# A minibinder for ribosomal protein bL25, residue by residue

The target is bL25 from Haemophilus influenzae, a protein of the large ribosomal subunit.

Target sequence: MAFKFNAEVRTAQGKGASRRLRHNGQIPAIVYGGSEEPVSIILNHDELNNAQAHESFYSEVITLVIGGKEVAVKVQAMQRHPFKPKLVHIDFKRA

Starting sequence of the 90-residue minibinder: SLILRNAVFIFYNQGYISKEEYEEYLKLGSGKQREAIIDVAYKKKLLDKVEITLDILEDEGPKTEEDKSMLYAYYFMRAGLIEKEREENQ

Predicted complex (target, then binder):
Amino acid sequence: MAFKFNAEVRTAQGKGASRRLRHNGQIPAIVYGGSEEPVSIILNHDELNNAQAHESFYSEVITLVIGGKEVAVKVQAMQRHPFKPKLVHIDFKRA
Amino acid sequence: SLILRNAVFIFYNQGYISKEEYEEYLKLGSGKQREAIIDVAYKKKLLDKVEITLDILEDEGPKTEEDKSMLYAYYFMRAGLIEKEREENQ
């Protein structure tokens, strides 16, 4: 397993919260699927942006560390900035 | 119009439409371009993604005319999507 990322559970929503996390070099994501409830999380932008440049990022199982617990996922969807090389939001589906 | 051509380009760049669809949509008149883009956005349930991108662009404060025209393409898409959802959910 080549990809492993530390994630924080996201507790604040809305425009102000979203803008603050982007200012801090973070991106929001959601984890869904399987038997558990969807979870909103925060990831490091540059880490994910560098990793997603590899084609294997989109085909392999990714490990997210959320609250100290490893969660196996695959990328379900990626939203990108329309004209800058930046990520906006990621959907992960539990593997 | 420039707004609609930008919307068609954005959809191709995001992977929402194929290269073939991109080339076809560019040939349409403005009304049909709008219909094609809004139909794709509705079927793919893109309203939330459009809202996220709008917030980012508003926060960045677009500086060039090109940046502003992209922002306006997203405003146009949001308005069309909201109208489409209202029509379909009556």
């Amino acid at each position: 397993m080549a990809f492993k990322f530390n994630a924080e559970v996201r507790t604040a929503q809305g425009k102000g919260a979203s803008r603050r996390l982007r200012h801090n070099g973070q991106i929001p994501a959601i984890v869904y699927g399987g038997s558990e409830e969807p979870v909103s999380i925060i990831l490091n932008h540059d880490e994910l942006n560098n990793a997603q440049a590899h084609e294997s990022f989109y085909s392999e199982v990714i490990t997210l560390v959320i609250g100290g617990k490893e969660v196996a996922v695959k990328v379900q969807a990626m939203q990108r900035h329309p004209f800058k090389p930046k990520l906006v939001h990621i959907d992960f589906k539990r593997a | 119009s420039l707004i609609l051509r930008n919307a068609v380009f954005i959809f191709y760049n995001q992977g929402y439409i194929s290269k073939e669809e991109y080339e076809e949509y560019l040939k349409l008149g403005s009304g049909k371009q709008r219909e094609a883009i809004i139909d794709v956005a509705y079927k793919k349930k893109l309203l939330d993604k459009v809202e996220i991108t709008l917030d980012i662009l508003e926060d960045e404060g677009p500086k060039t005319e090109e940046d502003k025209s992209m922002l306006y393409a997203y405003y146009f898409m949001r308005a069309g999507l909201i109208e489409k959802e209202r029509e379909e959910n009556q």

The site on the target includes a helical stretch (Lys15, Ser18, Arg19, Arg22, His23), strands (Met78, Gln79, Arg80, Val88, His89, Asp91) and a loop (His81, Pro82, Phe83, Lys84, Lys86). Helix 4 of the binder lies across this site, with further contacts from helices 1 and 5.

All structures here are computer models, and the binding effects are predicted from them rather than measured. Each candidate carries one substitution in the binder and is compared with the reference, the best design so far.

## Helix 4 and the target's helical stretch

What happens on changing aspartate 59 to tyrosine?

Result: Predicted binding is weaker. In the starting design, binder Asp59 rests against target Arg19, whereas the tyrosine candidate cannot be placed reliably on the target. A bulky, neutral ring may suit this positively charged neighbourhood less well than a small acid.

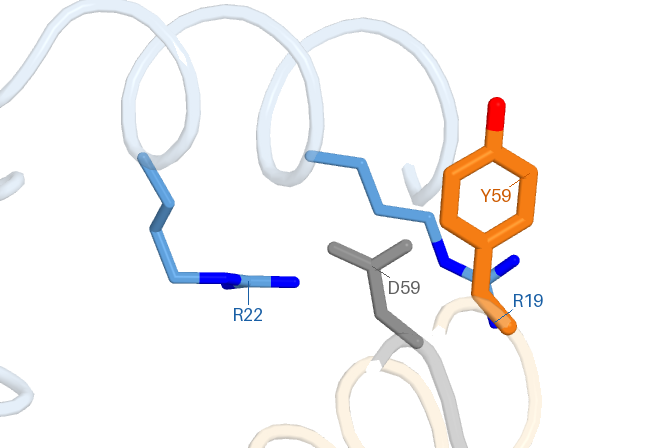
Aspartate 59 to tyrosine, laid onto the earlier design's pose, with the old side chain in gray, the new one in orange and target Arg19 and Arg22 in blue. These views use one predicted model apiece and draw its polar contacts as dashes; the description keeps to bonds found in a majority of the models.

How does the binder respond to changing glutamate 58 to tryptophan?

Result: The substitution is predicted to impair binding. Binder Glu58 only grazes target Lys15 and Arg19, and with tryptophan the modelled complex becomes uncertain. Opposite charges attract without close contact, so the glutamate may contribute more than its light touch suggests.

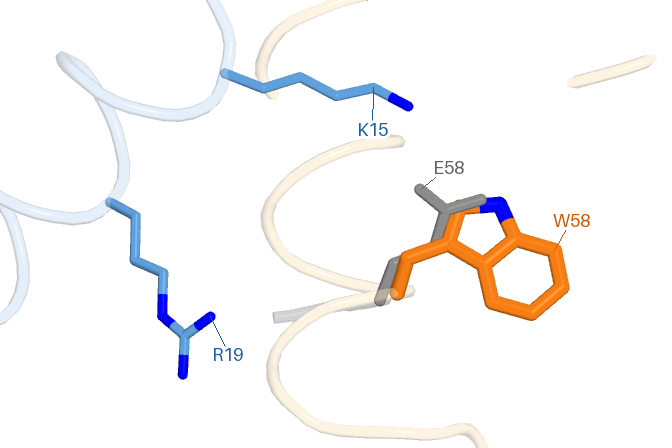
Glutamate 58 to tryptophan, with target Lys15 and Arg19.

What is the effect of changing aspartate 59 to glutamine?

Result: This candidate is a poorer predicted binder, and the starting design remains the reference. No dependable model shows whether the contact with target Arg19 survives. Glutamine and tyrosine differ in shape but both lack a negative charge, which points to that loss as a shared cause.

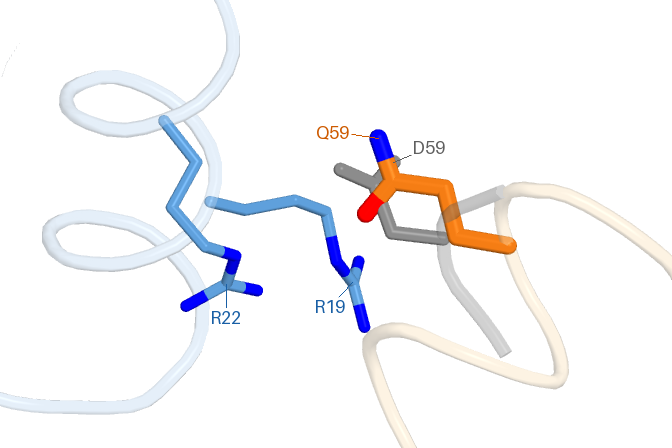
Aspartate 59 to glutamine, with target Arg19 and Arg22.

What follows from shortening isoleucine 56 to valine?

Result: Predicted binding is far stronger, and this candidate becomes the reference. Like the isoleucine, Val56 sits against target Arg22 and Val88, but the contacts around it change. Binder Tyr16 gains a hydrogen bond to target Gln79, and binder Lys49 gains a salt bridge to target Asp91. Meanwhile, the binder's Lys49 backbone and Thr53 lose their hydrogen bonds to target Gln79, and its Asp55 loses a salt bridge to target Arg22. Valine is also branched and hydrophobic but one carbon smaller, which may let the helix settle more comfortably on the site.

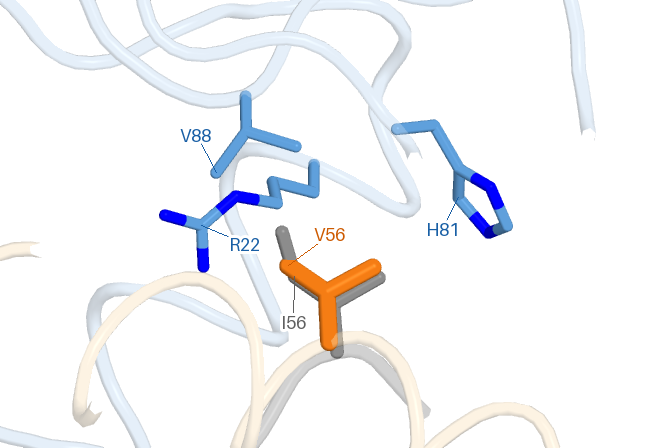
Isoleucine 56 to valine, with target Arg22, His81 and Val88.

## Helices 5, 1 and 4 around the site

In helix 5, what comes of changing methionine 70 to phenylalanine?

Result: The substitution is predicted to improve binding and joins Val56 in the reference. Binder Met70 touches target Phe83, while Phe70 reaches both Phe83 and Pro82. Aromatic rings pack well against proline and against one another, so broader coverage of this hydrophobic part of the loop is a plausible explanation.

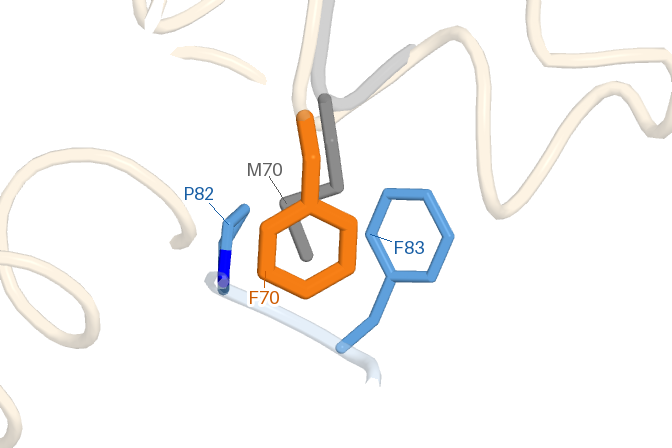
Methionine 70 to phenylalanine, with target Pro82 and Phe83.

In helix 1, what happens on changing leucine 2 to isoleucine?

Result: Predicted binding is essentially unchanged, and the reference keeps Leu2. Neither side chain makes a lasting contact with the target, which fits a neutral exchange between similar residues.

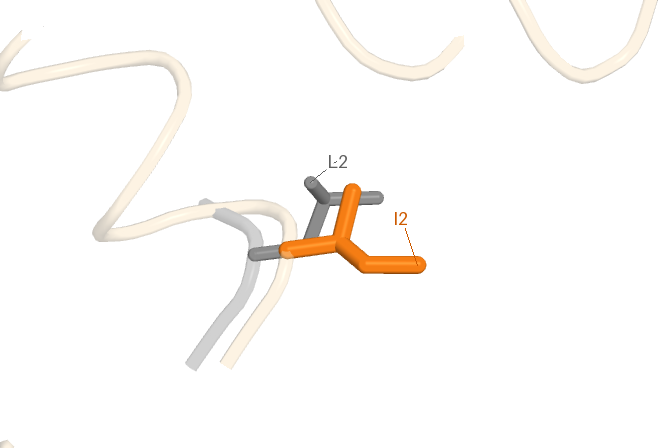
Leucine 2 to isoleucine, with no target residue close enough to be drawn.

In helix 4, what is the effect of changing glutamate 58 to tyrosine?

Result: This is predicted to be very damaging. Where binder Glu58 lightly brushes target Lys15 and Arg19, the tyrosine candidate has no trustworthy bound arrangement. Both aromatic replacements fare poorly, perhaps through lost charge or added bulk, though the contacts do not explain the size of this drop.

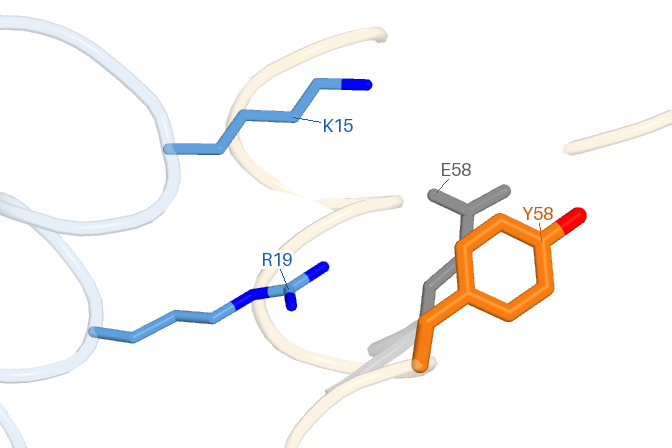
Glutamate 58 to tyrosine, with target Lys15 and Arg19.

What does changing glutamine 14 to asparagine do in helix 1?

Result: The candidate is a better predicted binder, so Asn14 is carried forward with Val56 and Phe70. It keeps the hydrogen bond to the backbone of target Arg80 but gives up the glutamine's packing against that residue. Binder Asn13 now lies against target Arg80, hydrogen bonds to it through its own backbone, and also bonds to the backbone of target His81. The shorter amide may draw this end of helix 1 closer, bringing its neighbour into reach.

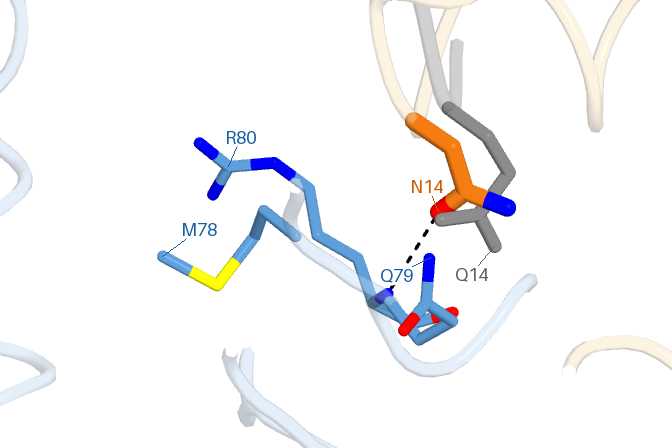
Glutamine 14 to asparagine, with target Met78, Gln79 and Arg80.

## Along the contact face of helix 4

What comes of changing aspartate 55 to leucine?

Result: Binding is predicted to weaken. Leu55 still touches target Lys15 but cannot form the aspartate's salt bridge to target Arg19. Nearby, binder Asp59 trades its hydrogen bond to target His23 for a salt bridge to Arg22. Packing alone seems an inadequate replacement for the charge pair.

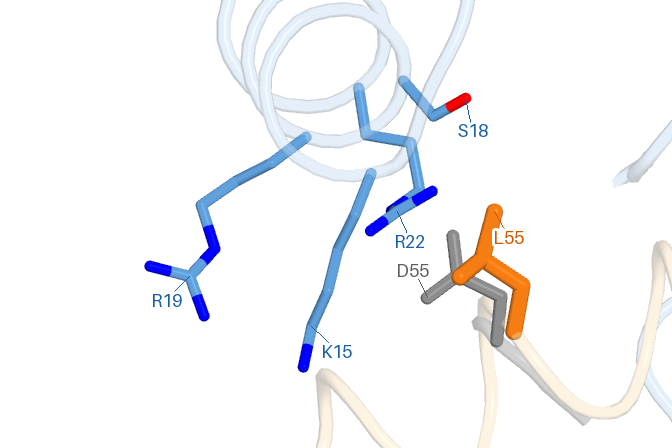
Aspartate 55 to leucine, with target Lys15, Ser18, Arg19 and Arg22.

How does the design fare on lengthening aspartate 59 to glutamate?

Result: The substitution is predicted to be tolerated, with no clear gain, so Asp59 stays. The reference aspartate forms a salt bridge with target Arg19 and a hydrogen bond with His23. Glu59 remains against Arg19 but pairs with target Arg22 instead, which also gains a bridge to binder Asp55. Set beside the earlier tyrosine and glutamine candidates, this suggests that negative charge matters more here than exact length or partner.

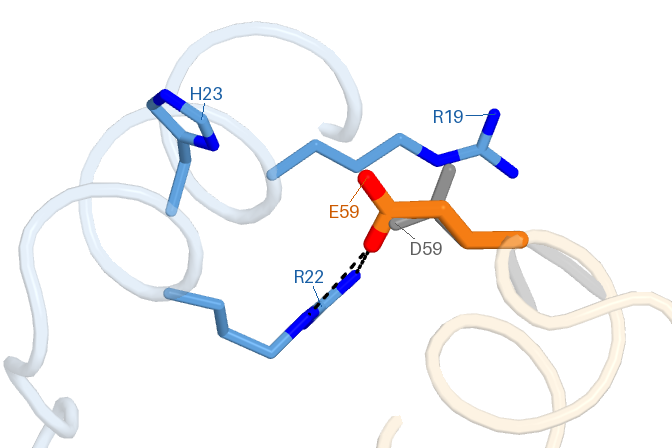
Aspartate 59 to glutamate, with target Arg19, Arg22 and His23.

What happens on changing isoleucine 52 to leucine?

Result: Predicted binding stays about level, and Ile52 is retained. Both side chains lie against target His89, a contact that appears to accept either branching pattern.

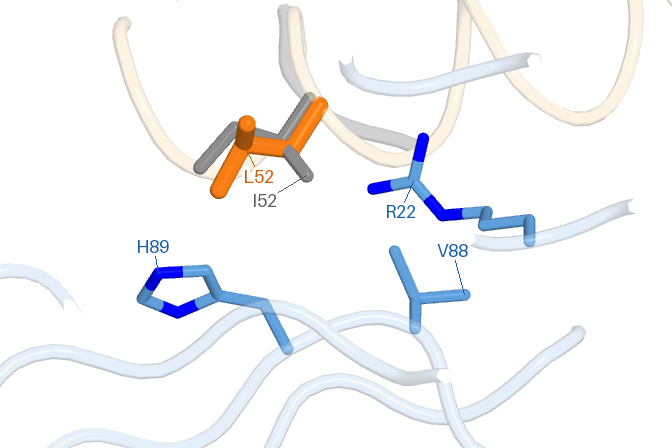
Isoleucine 52 to leucine, with target Arg22, Val88 and His89.

What follows from shortening leucine 57 to alanine?

Result: This candidate is a far poorer predicted binder. Binder Leu57 spans target His81, Pro82 and Phe83, while alanine reaches only Pro82. The binder also loses the hydrogen bond from Asn13 to target His81, and the packing of Ile52 against target His89 and of Asp59 against target Arg19. New contacts from binder Asn14, Thr53 and Asp55 to target Met78, Pro82 and Arg22, respectively, apparently do not compensate. A methyl group is probably too small to fill the space beside the loop.

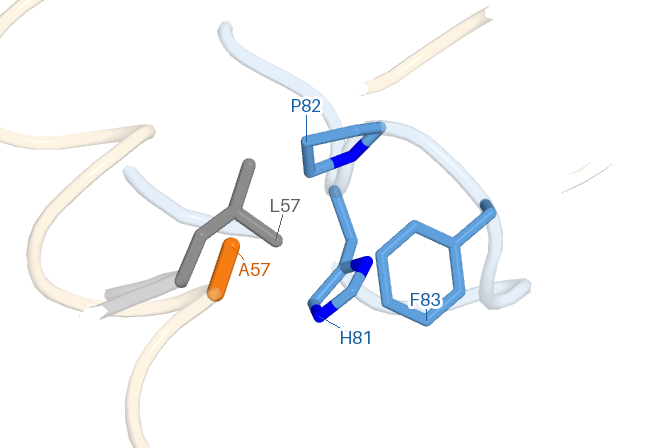
Leucine 57 to alanine, with target His81, Pro82 and Phe83.

What is the effect of changing aspartate 55 to lysine?

Result: The substitution is predicted to impair binding severely. Binder Asp55 touches target Lys15 and pairs with Arg19, and with lysine the binder's placement becomes unreliable. Repulsion from those positive residues is a likely cause, and would explain why reversing the charge costs more than removing it with leucine.

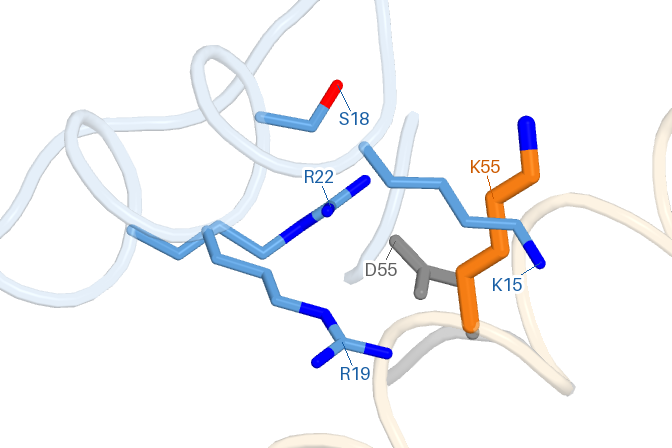
Aspartate 55 to lysine, laid onto the earlier design's pose, with target Lys15, Ser18, Arg19 and Arg22.

How does the binder respond to changing lysine 49 to serine?

Result: Predicted binding is weaker. Ser49 stays against target Gln79 and adds a hydrogen bond to it, but the lysine's salt bridge to target Asp91 disappears, as does the bond from binder Tyr16 to Gln79. Further along, binder Asp55 and Asp59 both pair with target Arg22, giving up their respective links to Arg19 and His23. A short, neutral side chain seems unable to stand in for lysine's reach and charge.

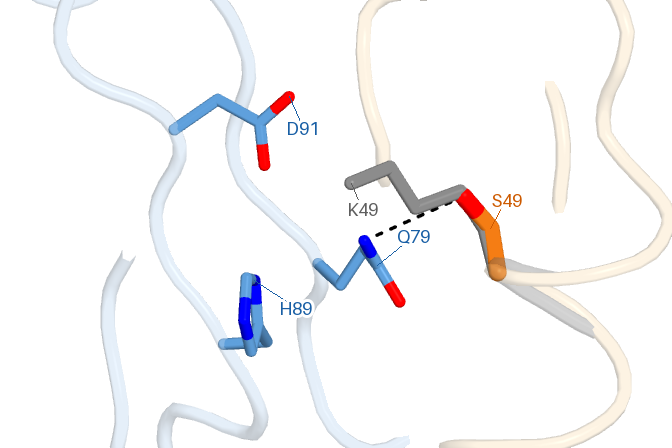
Lysine 49 to serine, with target Gln79, His89 and Asp91.

What comes of shortening leucine 57 to valine?

Result: This is predicted to be highly damaging. Val57 touches target Pro82 and Phe83 but misses His81, and binder Asn13 loses its bond to the His81 backbone. Binder Asp55 also loses its bridge to target Arg19, while binder Asp59 switches from target His23 to Arg22. Valine and alanine both forfeit the same His81 contacts, suggesting that this position needs leucine's reach as well as its hydrophobicity.

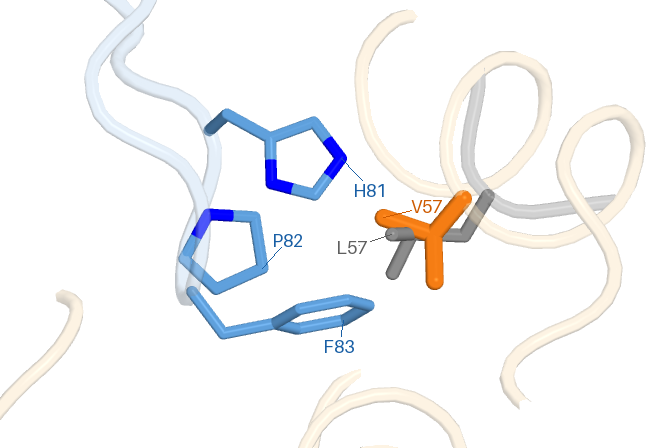
Leucine 57 to valine, with target His81, Pro82 and Phe83.

## The target's loop and neighbouring strands

In helix 5, what happens on changing aspartate 67 to glutamate?

Result: There is little change in predicted binding, and the reference stands. Either acid rests against target Phe83. Binder Pro62 also comes into contact with that ring, without evident benefit.

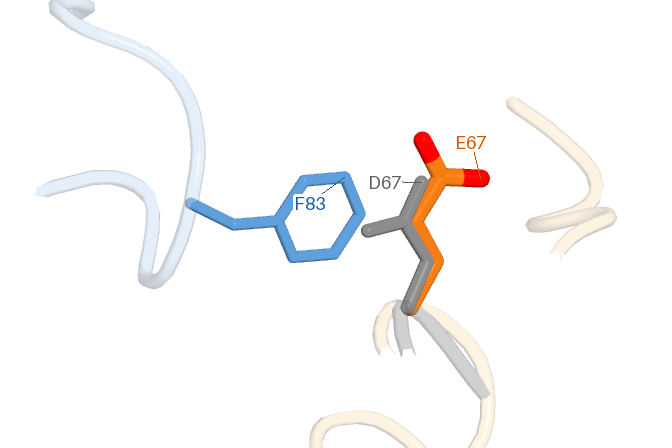
Aspartate 67 to glutamate, with target Phe83.

What does changing aspartate 67 to serine do?

Result: The candidate is predicted to bind about as well as the reference and is not carried forward. Ser67 still meets target Phe83, which gains a contact with binder Glu66 and loses one with binder Leu57. The negative charge at position 67 appears dispensable.

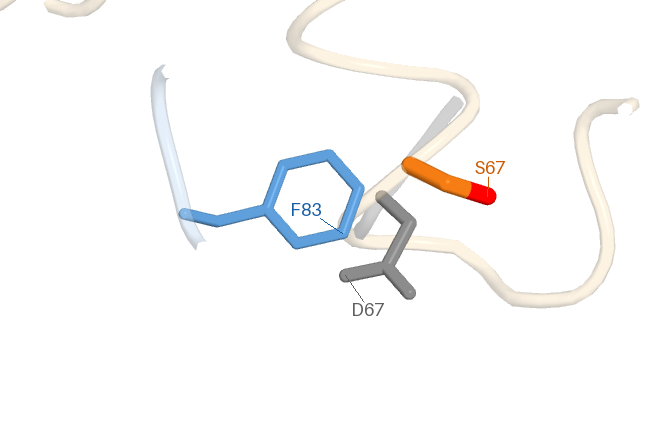
Aspartate 67 to serine, with target Phe83.

In helix 4, what follows from changing lysine 49 to threonine?

Result: This candidate is a poorer predicted binder. Thr49 lies against target Gln79 and bonds to it through the binder backbone. Binder Thr53 also gains a hydrogen bond to Gln79, and binder Asp55 a salt bridge to target Arg22. As with serine, however, the bridge to target Asp91 and the bond from binder Tyr16 to Gln79 are lost, and these seem to be worth more than their replacements.

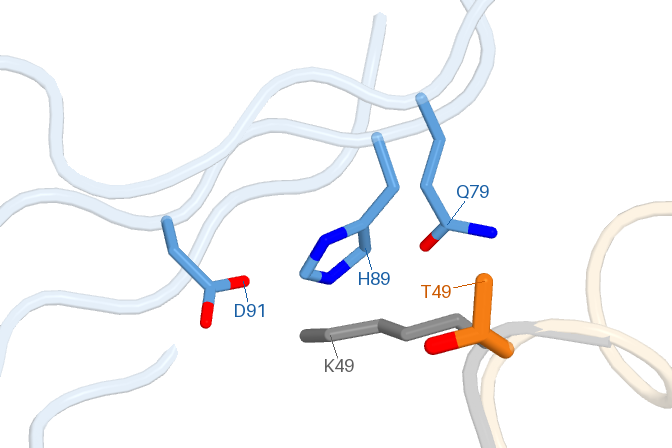
Lysine 49 to threonine, with target Gln79, His89 and Asp91.

How does the design fare on changing aspartate 67 to glycine?

Result: The substitution is predicted to be tolerated but no better, so Asp67 remains. Gly67 has only a faint contact with target Phe83, while binder Glu66 comes to rest against the ring. With glutamate, serine and glycine all neutral, this side chain probably contributes little.

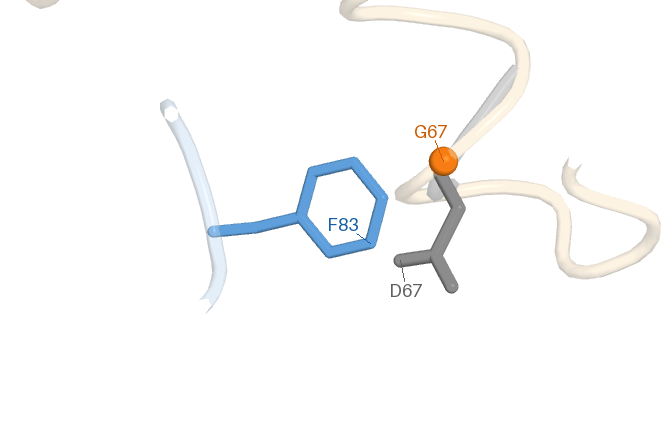
Aspartate 67 to glycine, with target Phe83.

## The whole interface

The best design in the series combines isoleucine 56 to valine, methionine 70 to phenylalanine and glutamine 14 to asparagine. Its predicted binding is far stronger than that of the starting design, and its interface is modelled with confidence.

Final sequence: SLILRNAVFIFYNNGYISKEEYEEYLKLGSGKQREAIIDVAYKKKLLDKVEITLDVLEDEGPKTEEDKSFLYAYYFMRAGLIEKEREENQ

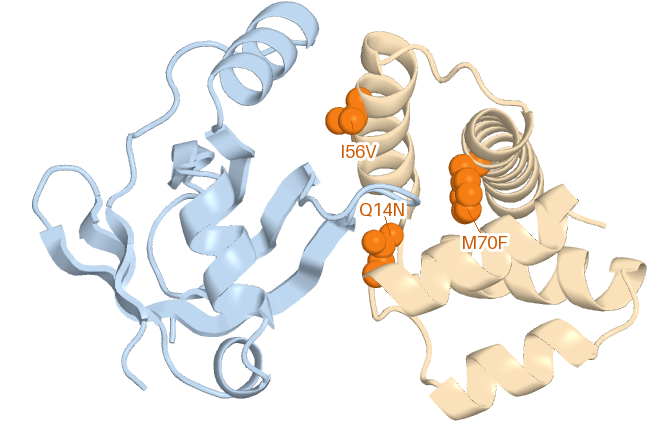
The whole final complex, with the target in pale blue, the binder in pale orange and the side chains that differ from the start as orange spheres.

What does this target want from a binder?

The predictions favor hydrophobic side chains of well-matched size. These are valine at binder position 56 against target Arg22 and Val88, leucine at 57 across target His81, Pro82 and Phe83, and phenylalanine at 70 against the same loop. Shortening Leu57 is predicted to be very costly.

They also favor acids at binder positions 55, 58 and 59, facing the target's positively charged helical stretch, with either aspartate or glutamate serving at 59. The substitutions to avoid are leucine and especially lysine at 55, large aromatics at 58, and neutral residues at 59. Binder Glu60 forms modelled salt bridges to target Lys84 and Lys86, although no candidate tests it.

Along the strands, the predictions prefer lysine to a short polar residue at binder position 49, where it reaches target Asp91, and asparagine at 14, where it bonds to the backbone of target Arg80. Binder positions 2 and 52 accept either leucine or isoleucine, and position 67 accepts acidic and small residues alike, so these offer the most freedom among those tested.